Q: What chemical problem does this site pose for a binder?

A: The target, the C-terminal domain protein of quinolinate phosphoribosyl transferase from Enterobacterales, presents a helix with exposed aromatic and aliphatic side chains among charged ones, beside acidic loops. A binder has to cover the greasy surface while leaving nearby charges either water or a partner. All structures and binding effects here are computed estimates, untested by experiment.

Q: The target sequence is: MGLSDAFLIKENHIIAAGSIKNAVEQAFWLHDDVPVEVEVESLDELQQALEAGADIVMLDNFSVDMMRQAVALTQQRAQLEVSGNVTHETLREYAETGVDYISVGALTKHVTALDLSMRFN

The starting binder, a nanobody, is: QLQLVESGGGLVQAGGSLRLSCTASGSVSSSGWFRQGPGKEREFVAVIIIDDGATYYVDSVKGRFTISRDNAKNTLYLQMNSLKSEDTAVYYCAARPSPRTRKKYWGKGTRVTVSS

Predicted structure:
């Protein structure tokens, strides 16, 4: 199951639902057959998304330090995706945090595949 | 296995009301209603999240239908007011036993017919 198949919960969905927990629950009820992804801006919101049972969490505007903390907090309960201004250097730094996916423009890449690609250039 | 038993369906005139009930055999974290009209796909109607009581409705029933529950009886209700002919459907109760369980369990359905 790839990330392109996921239903992405953004800030507007969360506001309309009243909480991350409610937004995730609504998504589970409305979108049976796809993973649910939640965009979060903080470790507190990450904790909420994990408790709600989100399948994927997109870490919006996380620093590398925050990404490492997110990986530790998540304990593999969900897959982590990061996005941002991606260069060769930031791509490697992000991959080394232990996140599962990195978004590059409109294209999302699995971290294991990125490691192989970086080696062979 | 979570078992769900619906009741309360029937024949009602347009503008009328019905209350559907659904009793669950075990723990429920969220529960709700879907419906399937003649020749149509099954569609979401309403859900209630048990721990905080939050509700969500499809737009076509908002303001006319109310979902609620009785925790002591482990029973879900759908109060349907101002019924329209397009509300004619088999109504299915569904439930998820925990927040981390994706799978929904389904009842057998109860038929609602709204005559004009």
């Amino acid at each position: 199951m790839g990330l392109s198949d996921a239903f992405l919960i953004k800030e507007n969905h969360i506001i309309a639902a009243g909480s991350i927990k409610n937004a995730v629950e609504q998504a589970f009820w409305l979108h049976d057959d796809v993973p649910v992804e939640v965009e979060v801006e903080s470790l507190d919101e990450l904790q909420q998304a994990l408790e709600a049972g989100a399948d994927i969490v997109m870490l919006d505007n996380f620093s590398v330090d925050m990404m490492r903390q997110a990986v530790a907090l998540t304990q593999q309960r969900a897959q982590l995706e990061v996005s941002g201004n991606v260069t060769h250097e930031t791509l490697r730094e992000y991959a080394e945090t232990g996140v599962d996916y990195i978004s590059v423009g409109a294209l999302t890449k699995h971290v294991t595949a990125l490691d192989l690609s970086m080696r062979f250039n | 296995q979570l078992q769900l038993v619906e009741s309360g369906g029937g024949l009602v005139q347009a503008g009328g009301s019905l209350r559907l009930s659904c009793t669950a055999s075990g723990s429920v974290s969220s529960s709700g209603w879907f419906r399937q009209g003649p020749g149509k796909e099954r569609e979401f109607v309403a859900v209630i999240i048990i721990d905080d009581g939050a509700t969500y409705y499809v737009d076509s029933v908002k303001g006319r239908f109310t979902i609620s529950r009785d925790n002591a009886k482990n029973t879900l209700y759908l109060q349907m007011n101002s019924l329209k002919s397009e509300d004619t459907a088999v109504y299915y109760c569904a439930a998820r036993p925990s927040p981390r369980t994706r799978k929904k369990y389904w009842g057998k359905g109860t038929r609602v017919t709204v005559s004009s």

Where do they meet?

A: Numbering each chain sequentially, with no antibody scheme, the site spans the target's helical stretch from Lys21 to Leu30, the loop from His31 to Pro35, and a patch from Leu50 to Asp55. Each mutant is made from, and compared with, the best design so far, called the template.

Q: Binder Arg96 lies against target Phe28 and Trp29. What is the impact of Arg96→Tyr on binding strength?

A: Predicted binding strength decreases. The mutant has no reliable placement on the target, so its contacts are unknown. A rigid ring may fit poorly where the flexible, charged arginine lies.

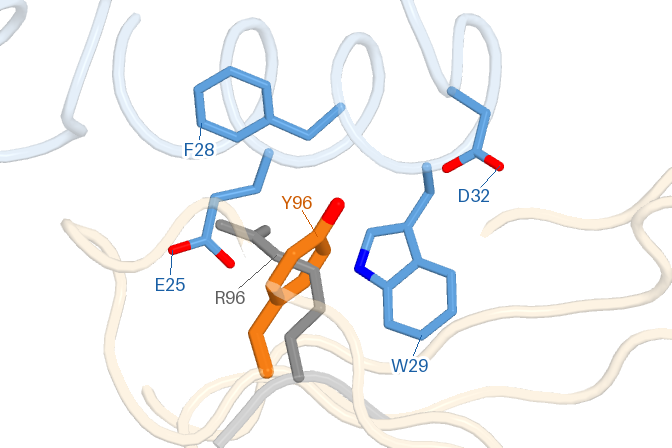
Arg96→Tyr near target Glu25, Phe28, Trp29 and Asp32, with the old side chain gray, the new one orange and target residues blue. Each close-up shows one of several predicted models, with close polar atoms joined by dashes; the text goes by what most predictions agree on, which may be fewer bonds.

Q: Binder Ser31 grazes target Trp29, and binder Asp52 grazes target Lys21 and Asn22. Is Ser31→Asn/Asp52→Tyr expected to increase affinity?

A: No, a decrease is expected. Asn31 stays marginal, while Tyr52 packs against and hydrogen-bonds to Lys21. Binder Arg102 loses its hydrogen bond to the target's Val34 backbone. That loss, or removing a negative charge near Lys21, may outweigh the new contact.

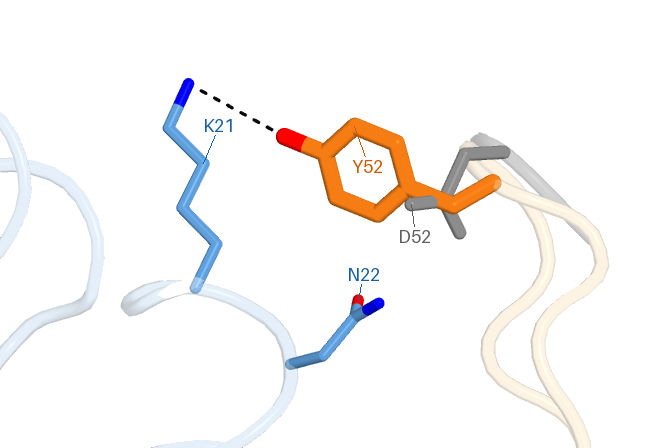
Asp52→Tyr beside target Lys21 and Asn22.

Q: Binder Ala94 and Lys104 both touch target Trp29, and the lysine forms a salt bridge with target Asp32. Is Ala94→Met/Lys104→Ile a gain-of-affinity pair?

A: No, predicted affinity falls sharply, and no dependable complex emerges. Methionine could crowd Trp29, and isoleucine cannot keep the salt bridge, but their effects cannot be separated.

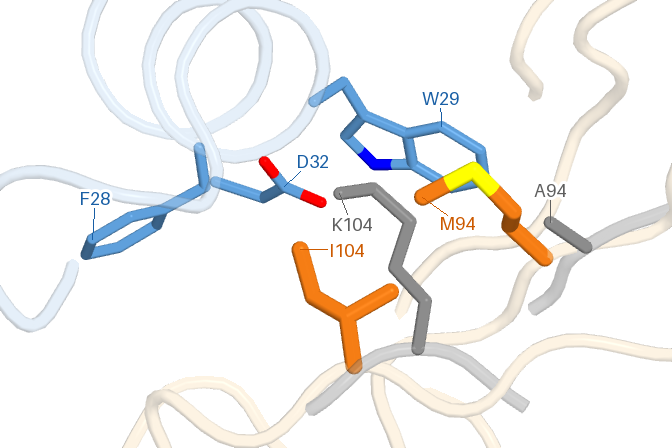
Ala94→Met/Lys104→Ile with target Phe28, Trp29 and Asp32.

Q: Binder Arg100 hydrogen-bonds to the backbone of target Leu50. How does Arg100→Thr affect binding strength?

A: Predicted strength is essentially unaffected, so the template stays. Thr100 only brushes target Glu51, and binder Lys104 gains a hydrogen bond to the target's Phe28 backbone. The arginine's bond appears dispensable.

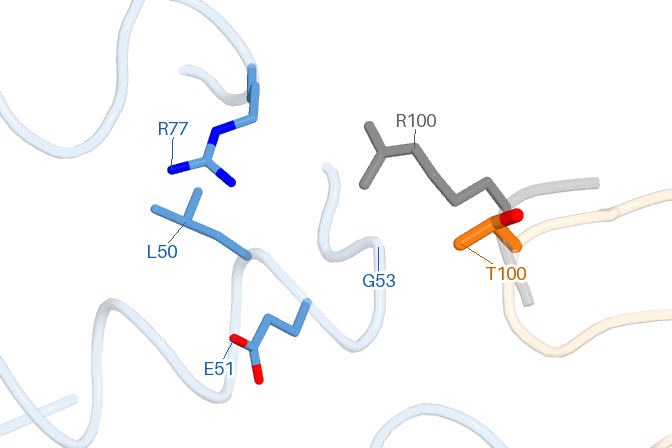
Arg100→Thr near target Leu50, Glu51, Gly53 and Arg77.

Q: Binder Tyr56 rests on target Gln26 and Leu30. Should Tyr56→Trp increase affinity?

A: No, little difference is expected. Tryptophan keeps the Gln26 contact but loses Leu30, so the larger ring seems to add no useful packing.

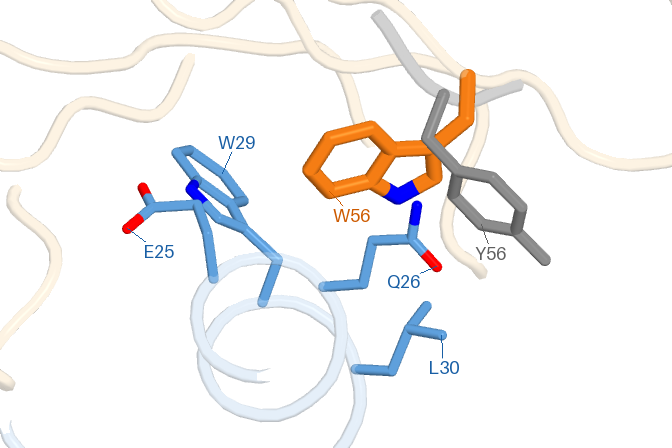
Tyr56→Trp with target Glu25, Gln26, Trp29 and Leu30.

Q: Binder Gly32 just reaches target Trp29, and Tyr56 still rests on target Gln26 and Leu30. Does Gly32→Trp/Tyr56→Trp gain affinity?

A: No, modelled affinity drops greatly, leaving no trustworthy binding arrangement. Since Tyr56→Trp alone is tolerated, suspicion falls on Trp32, which probably lacks room beside target Trp29.

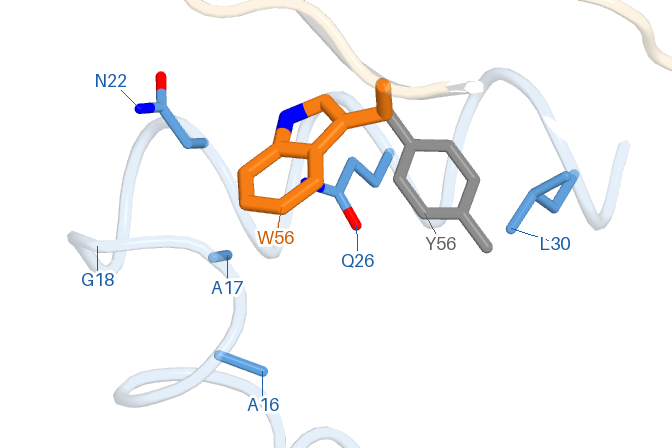
Tyr56→Trp, with the mutant overlaid on the template's pose, near target Asn22, Gln26 and Leu30.

Q: Binder Asp52 skims target Lys21 and Asn22, while binder Lys104 touches target Trp29 and pairs with Asp32. What does Asp52→Trp/Lys104→Arg do to binding strength?

A: Computed strength decreases. Trp52 scarcely reaches Asn22. Arg104 keeps the salt bridge, packs against Trp29 and Asp32 and bonds to the Trp29 backbone, but binder Tyr56 loses target Leu30. That lost packing may contribute, though neither change can be singled out.

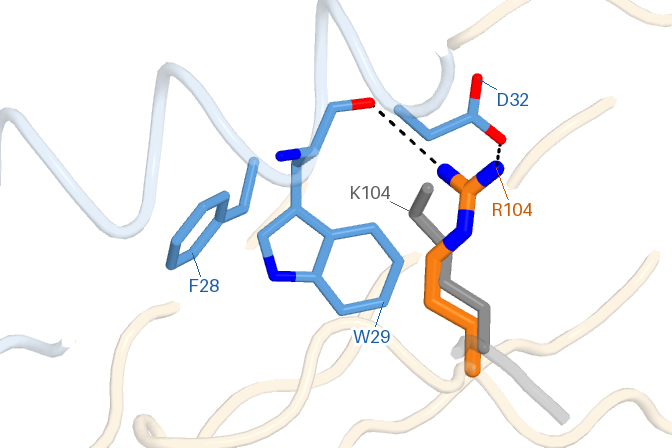
Lys104→Arg beside target Phe28, Trp29 and Asp32.

Q: Binder Val47 contacts target Trp29, and binder Arg96 contacts both Phe28 and Trp29. Is Val47→Gly/Arg96→Asp expected to raise affinity?

A: No, a decrease is expected, and the mutant's placement is uncertain. Glycine removes a hydrophobic side chain, and aspartate brings negative charge toward an acidic surface. Either could be responsible.

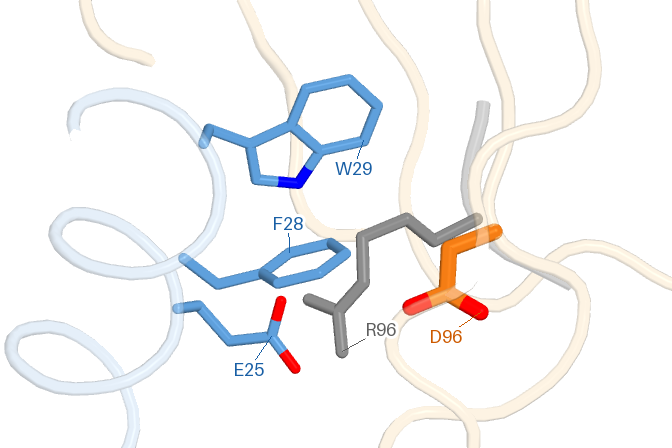
Arg96→Asp near target Glu25, Phe28 and Trp29.

Q: Binder Gly32 grazes target Trp29. Binder Arg102 lies on target Phe28, bonds to the Val34 backbone and forms a salt bridge with Asp55. Is Gly32→Ala/Arg102→Gln a gain-of-affinity pair?

A: No, predicted affinity is about unchanged. Ala32 packs against Trp29, and Gln102 keeps Phe28 and hydrogen-bonds to Asp55. Binder Pro99 now meets target Ala52 and binder Lys104 bonds to the Phe28 backbone, while binder Ser30 loses its packing against target Glu25. Gains and losses plausibly cancel.

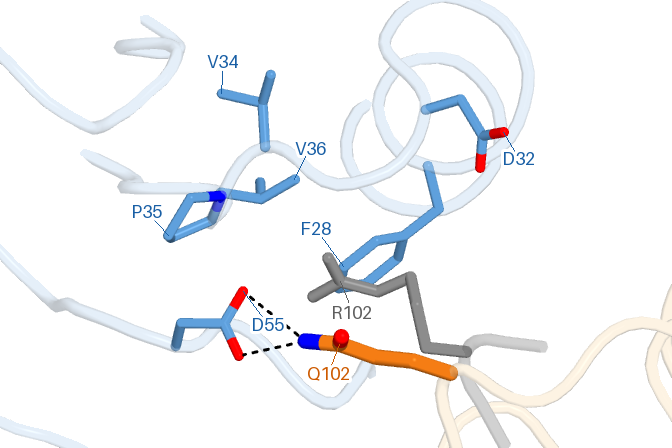
Arg102→Gln with target Phe28, Asp32, Val34 and Asp55.

Q: Binder Ser29 has no consistent target contact. What is the impact of Ser29→Phe?

A: Predicted binding strength increases, and this mutant becomes the template. Phe29 lies against target Lys21 and Glu25, and binder Lys104 gains a hydrogen bond to the target's Phe28 backbone. Charged side chains have hydrocarbon stems, and covering these with a ring probably extends the interface.

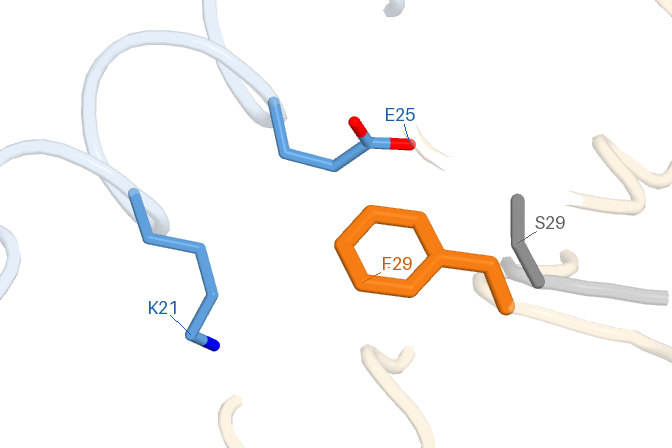
Ser29→Phe beside target Lys21 and Glu25.

Q: Binder Asp51 forms a salt bridge with target Lys21. Is Asp51→Ser expected to increase affinity?

A: No, a decrease is expected. Serine offers Lys21 a hydrogen bond instead, and binder Arg96 loses its packing against target Trp29. On this template, the weaker pairing and the lost packing may together account for the cost.

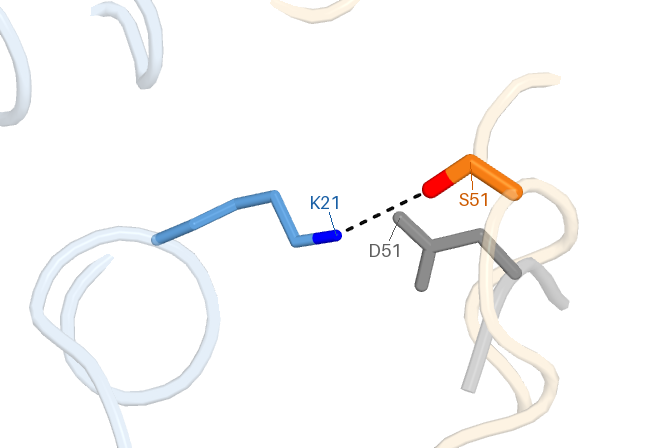
Asp51→Ser beside target Lys21.

Q: Binder Ser31 lightly touches target Trp29, and binder Pro97 makes no lasting contact. Does Ser31→Met/Pro97→Ile gain affinity?

A: Yes, modelled affinity improves, and both changes enter the template. Met31 still only brushes Trp29 and Ile97 has no steady partner, so their own contacts do not explain it. Binder Arg102 gains a hydrogen bond to the target's Asp32 backbone, perhaps through a shift in the binder's loop.

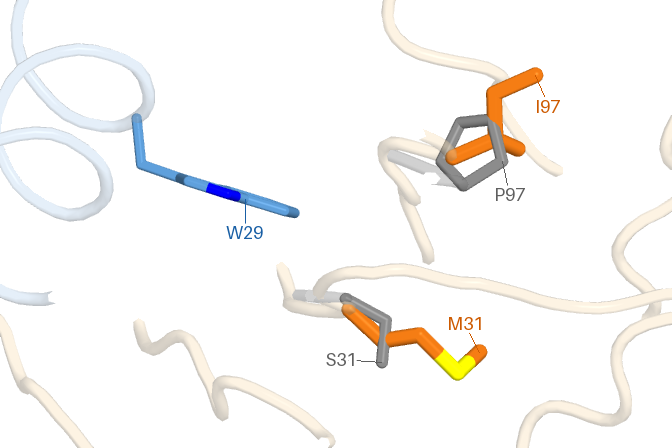
Ser31→Met/Pro97→Ile with target Trp29.

Q: In this template, binder Asp51 pairs with target Lys21, and binder Arg100 has no stable contact. How does Asp51→Ser/Arg100→Gly affect binding strength?

A: Predicted strength is about the same. Ser51 hydrogen-bonds to Lys21, and Gly100 stays unengaged. The Asp51 salt bridge may matter less in this template, or glycine may offset its loss. The contacts do not settle which.

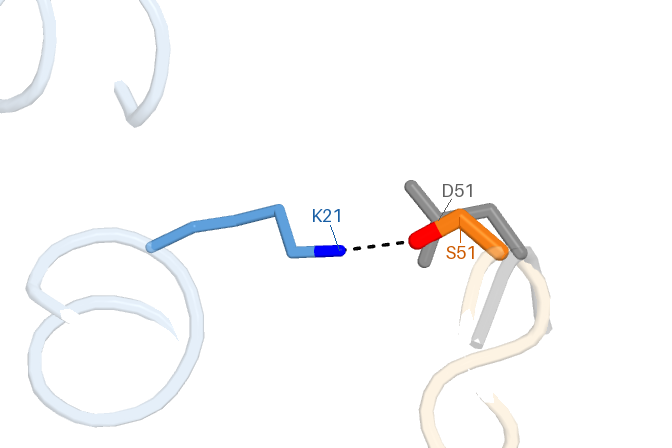
Asp51→Ser next to target Lys21.

Q: With binder Arg100 lacking a steady partner, should Arg100→Thr increase affinity here?

A: No, it is expected to stay about level. Thr100 skims target Leu50, Glu51 and Gly53, and binder Arg102 loses its bond to the target's Asp32 backbone. Threonine seems too short to make much use of this patch.

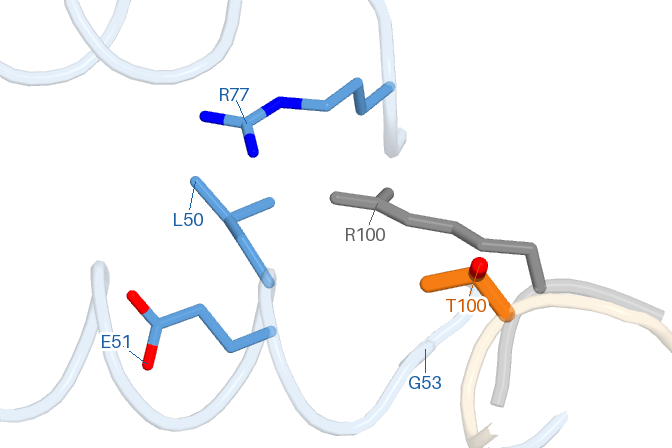
Arg100→Thr with target Leu50, Glu51, Gly53 and Arg77.

Q: Binder Ser30 packs against and hydrogen-bonds to target Glu25 and Trp29. Is Ser30→Arg a gain-of-affinity substitution?

A: No, it greatly reduces predicted affinity, and no convincing complex is found. Although arginine could complement Glu25 in charge, it probably cannot fit where the small hydroxyl nestles against the helix.

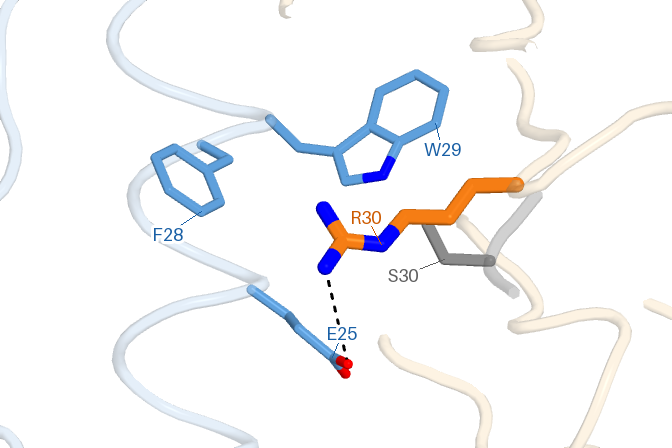
Ser30→Arg near target Glu25, Phe28 and Trp29.

Q: Binder Phe29 currently rests on target Glu25, and binder Asp51 pairs with target Lys21. What is the impact of Phe29→Leu/Asp51→Ser?

A: Computed binding strength is roughly unaffected. Leu29 keeps the Glu25 contact, and Ser51 hydrogen-bonds to Lys21. Binder Asp52 loses the salt bridge it makes with Lys21 in this template, and binder Arg102 loses its bond to the target's Asp32 backbone. Leucine seems an adequate cover, though the contacts leave unclear why those losses cost so little.

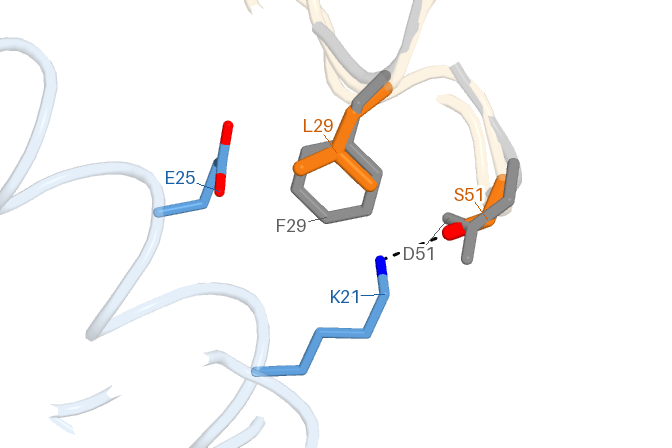
Phe29→Leu/Asp51→Ser beside target Lys21 and Glu25.

Q: Binder Val47 touches target Trp29, and binder Tyr56 covers target Gln26 and Leu30. Is Val47→Tyr/Tyr56→Ile expected to increase affinity?

A: No, a decrease is expected. Tyr47 meets target Glu25, Gln26 and Trp29 and bonds to the Gln26 backbone. Ile56 keeps only Gln26, and binder Asp52 loses a hydrogen bond to target Asn22. The added contacts may not repay those lost at Leu30 and Asn22.

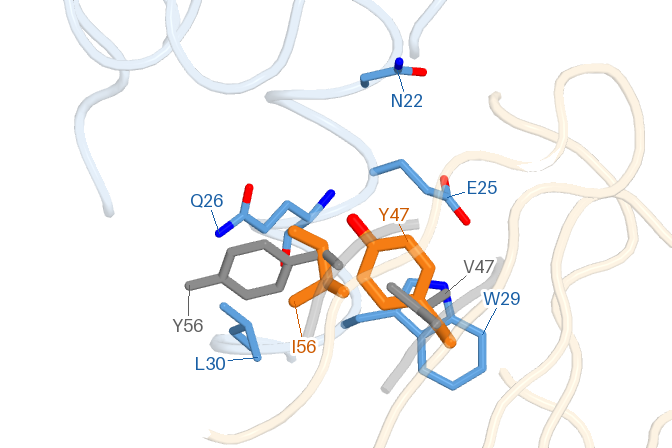
Val47→Tyr/Tyr56→Ile with target Asn22, Glu25, Gln26, Trp29 and Leu30.

Q: Binder Arg96 now pairs with target Glu25 while lying on Phe28 and Trp29. Binder Arg102 touches target Phe28, pairs with Asp55 and bonds to the backbone of His31, Asp32 and Val34. Does Arg96→Leu/Arg102→Tyr gain affinity?

A: No, predicted affinity falls steeply, and the binder cannot be placed reliably. Neither replacement can form a salt bridge, so the likely cause is a dismantled polar network, with each change's share unknown.

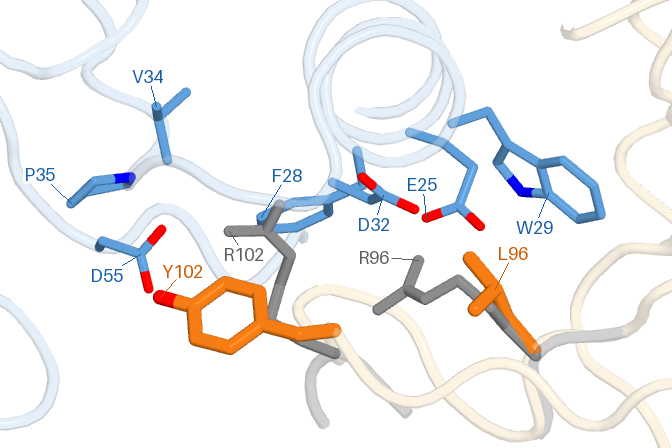
Arg96→Leu/Arg102→Tyr, overlaid on the template's pose, near target Glu25, Phe28, Trp29, Asp32, Val34 and Asp55.

Q: Binder Asp52 pairs with target Lys21 and hydrogen-bonds to Asn22, while binder Arg100 has no regular partner. How does Asp52→Asn/Arg100→Tyr affect binding strength?

A: Predicted strength increases, and both changes join the template. Asn52 gives up the salt bridge but keeps the Asn22 bond. Tyr100 lies against target Glu51 and Gly53 and hydrogen-bonds to the Glu51 backbone. That added surface is a plausible reason, but neither change appears alone.

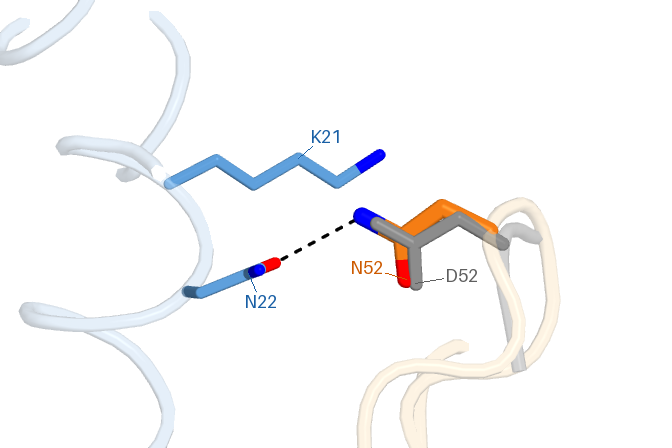
Asp52→Asn beside target Lys21 and Asn22.

Q: Which design is best overall?

A: The one carrying Ser29→Phe/Ser31→Met/Asp52→Asn/Pro97→Ile/Arg100→Tyr. It is predicted to bind far better than the starting nanobody, with a confidently modelled interface.

Its sequence is: QLQLVESGGGLVQAGGSLRLSCTASGSVFSMGWFRQGPGKEREFVAVIIIDNGATYYVDSVKGRFTISRDNAKNTLYLQMNSLKSEDTAVYYCAARISPYTRKKYWGKGTRVTVSS

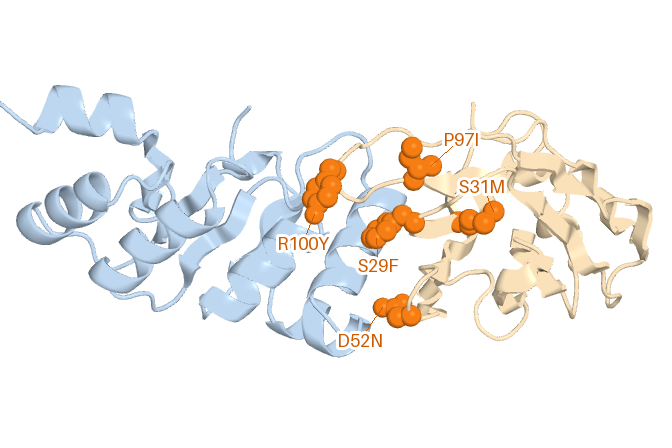
The whole final complex, with the target pale blue, the binder pale orange and side chains that differ from the start as orange spheres.

Q: What does this target want from a binder?

A: The predictions favor a close enclosure of target Trp29, built from binder Ser30, Phe34, Phe44, Val47, Ala94 and the long side chains of Arg96 and Lys104. Binder position 30 suits a small hydrogen-bonding residue and position 32 glycine or alanine, while an aromatic at 56 covers target Gln26.

Around that core, they favor positive side chains facing the target's acids: binder Arg96 with Glu25, Lys104 with Asp32, and Arg102 with Asp55 and the nearby loop backbone. Glutamine at 102 is tolerated alongside Ala32. Binder Asp51 and Asn52 supply polar partners for target Lys21 and Asn22, although the value of the charge at 51 depends on context.

At the rim, they favor a hydrophobic side chain at binder position 29, along with Tyr100 paired with Asn52, and Met31 paired with Ile97. They disfavor bulk at binder positions 30 and 32, and mutants that strip the positive charge from 96 or 104. Extra contacts are no guarantee of better predicted binding, and the favored designs extend the rim while leaving the enclosure of Trp29 intact.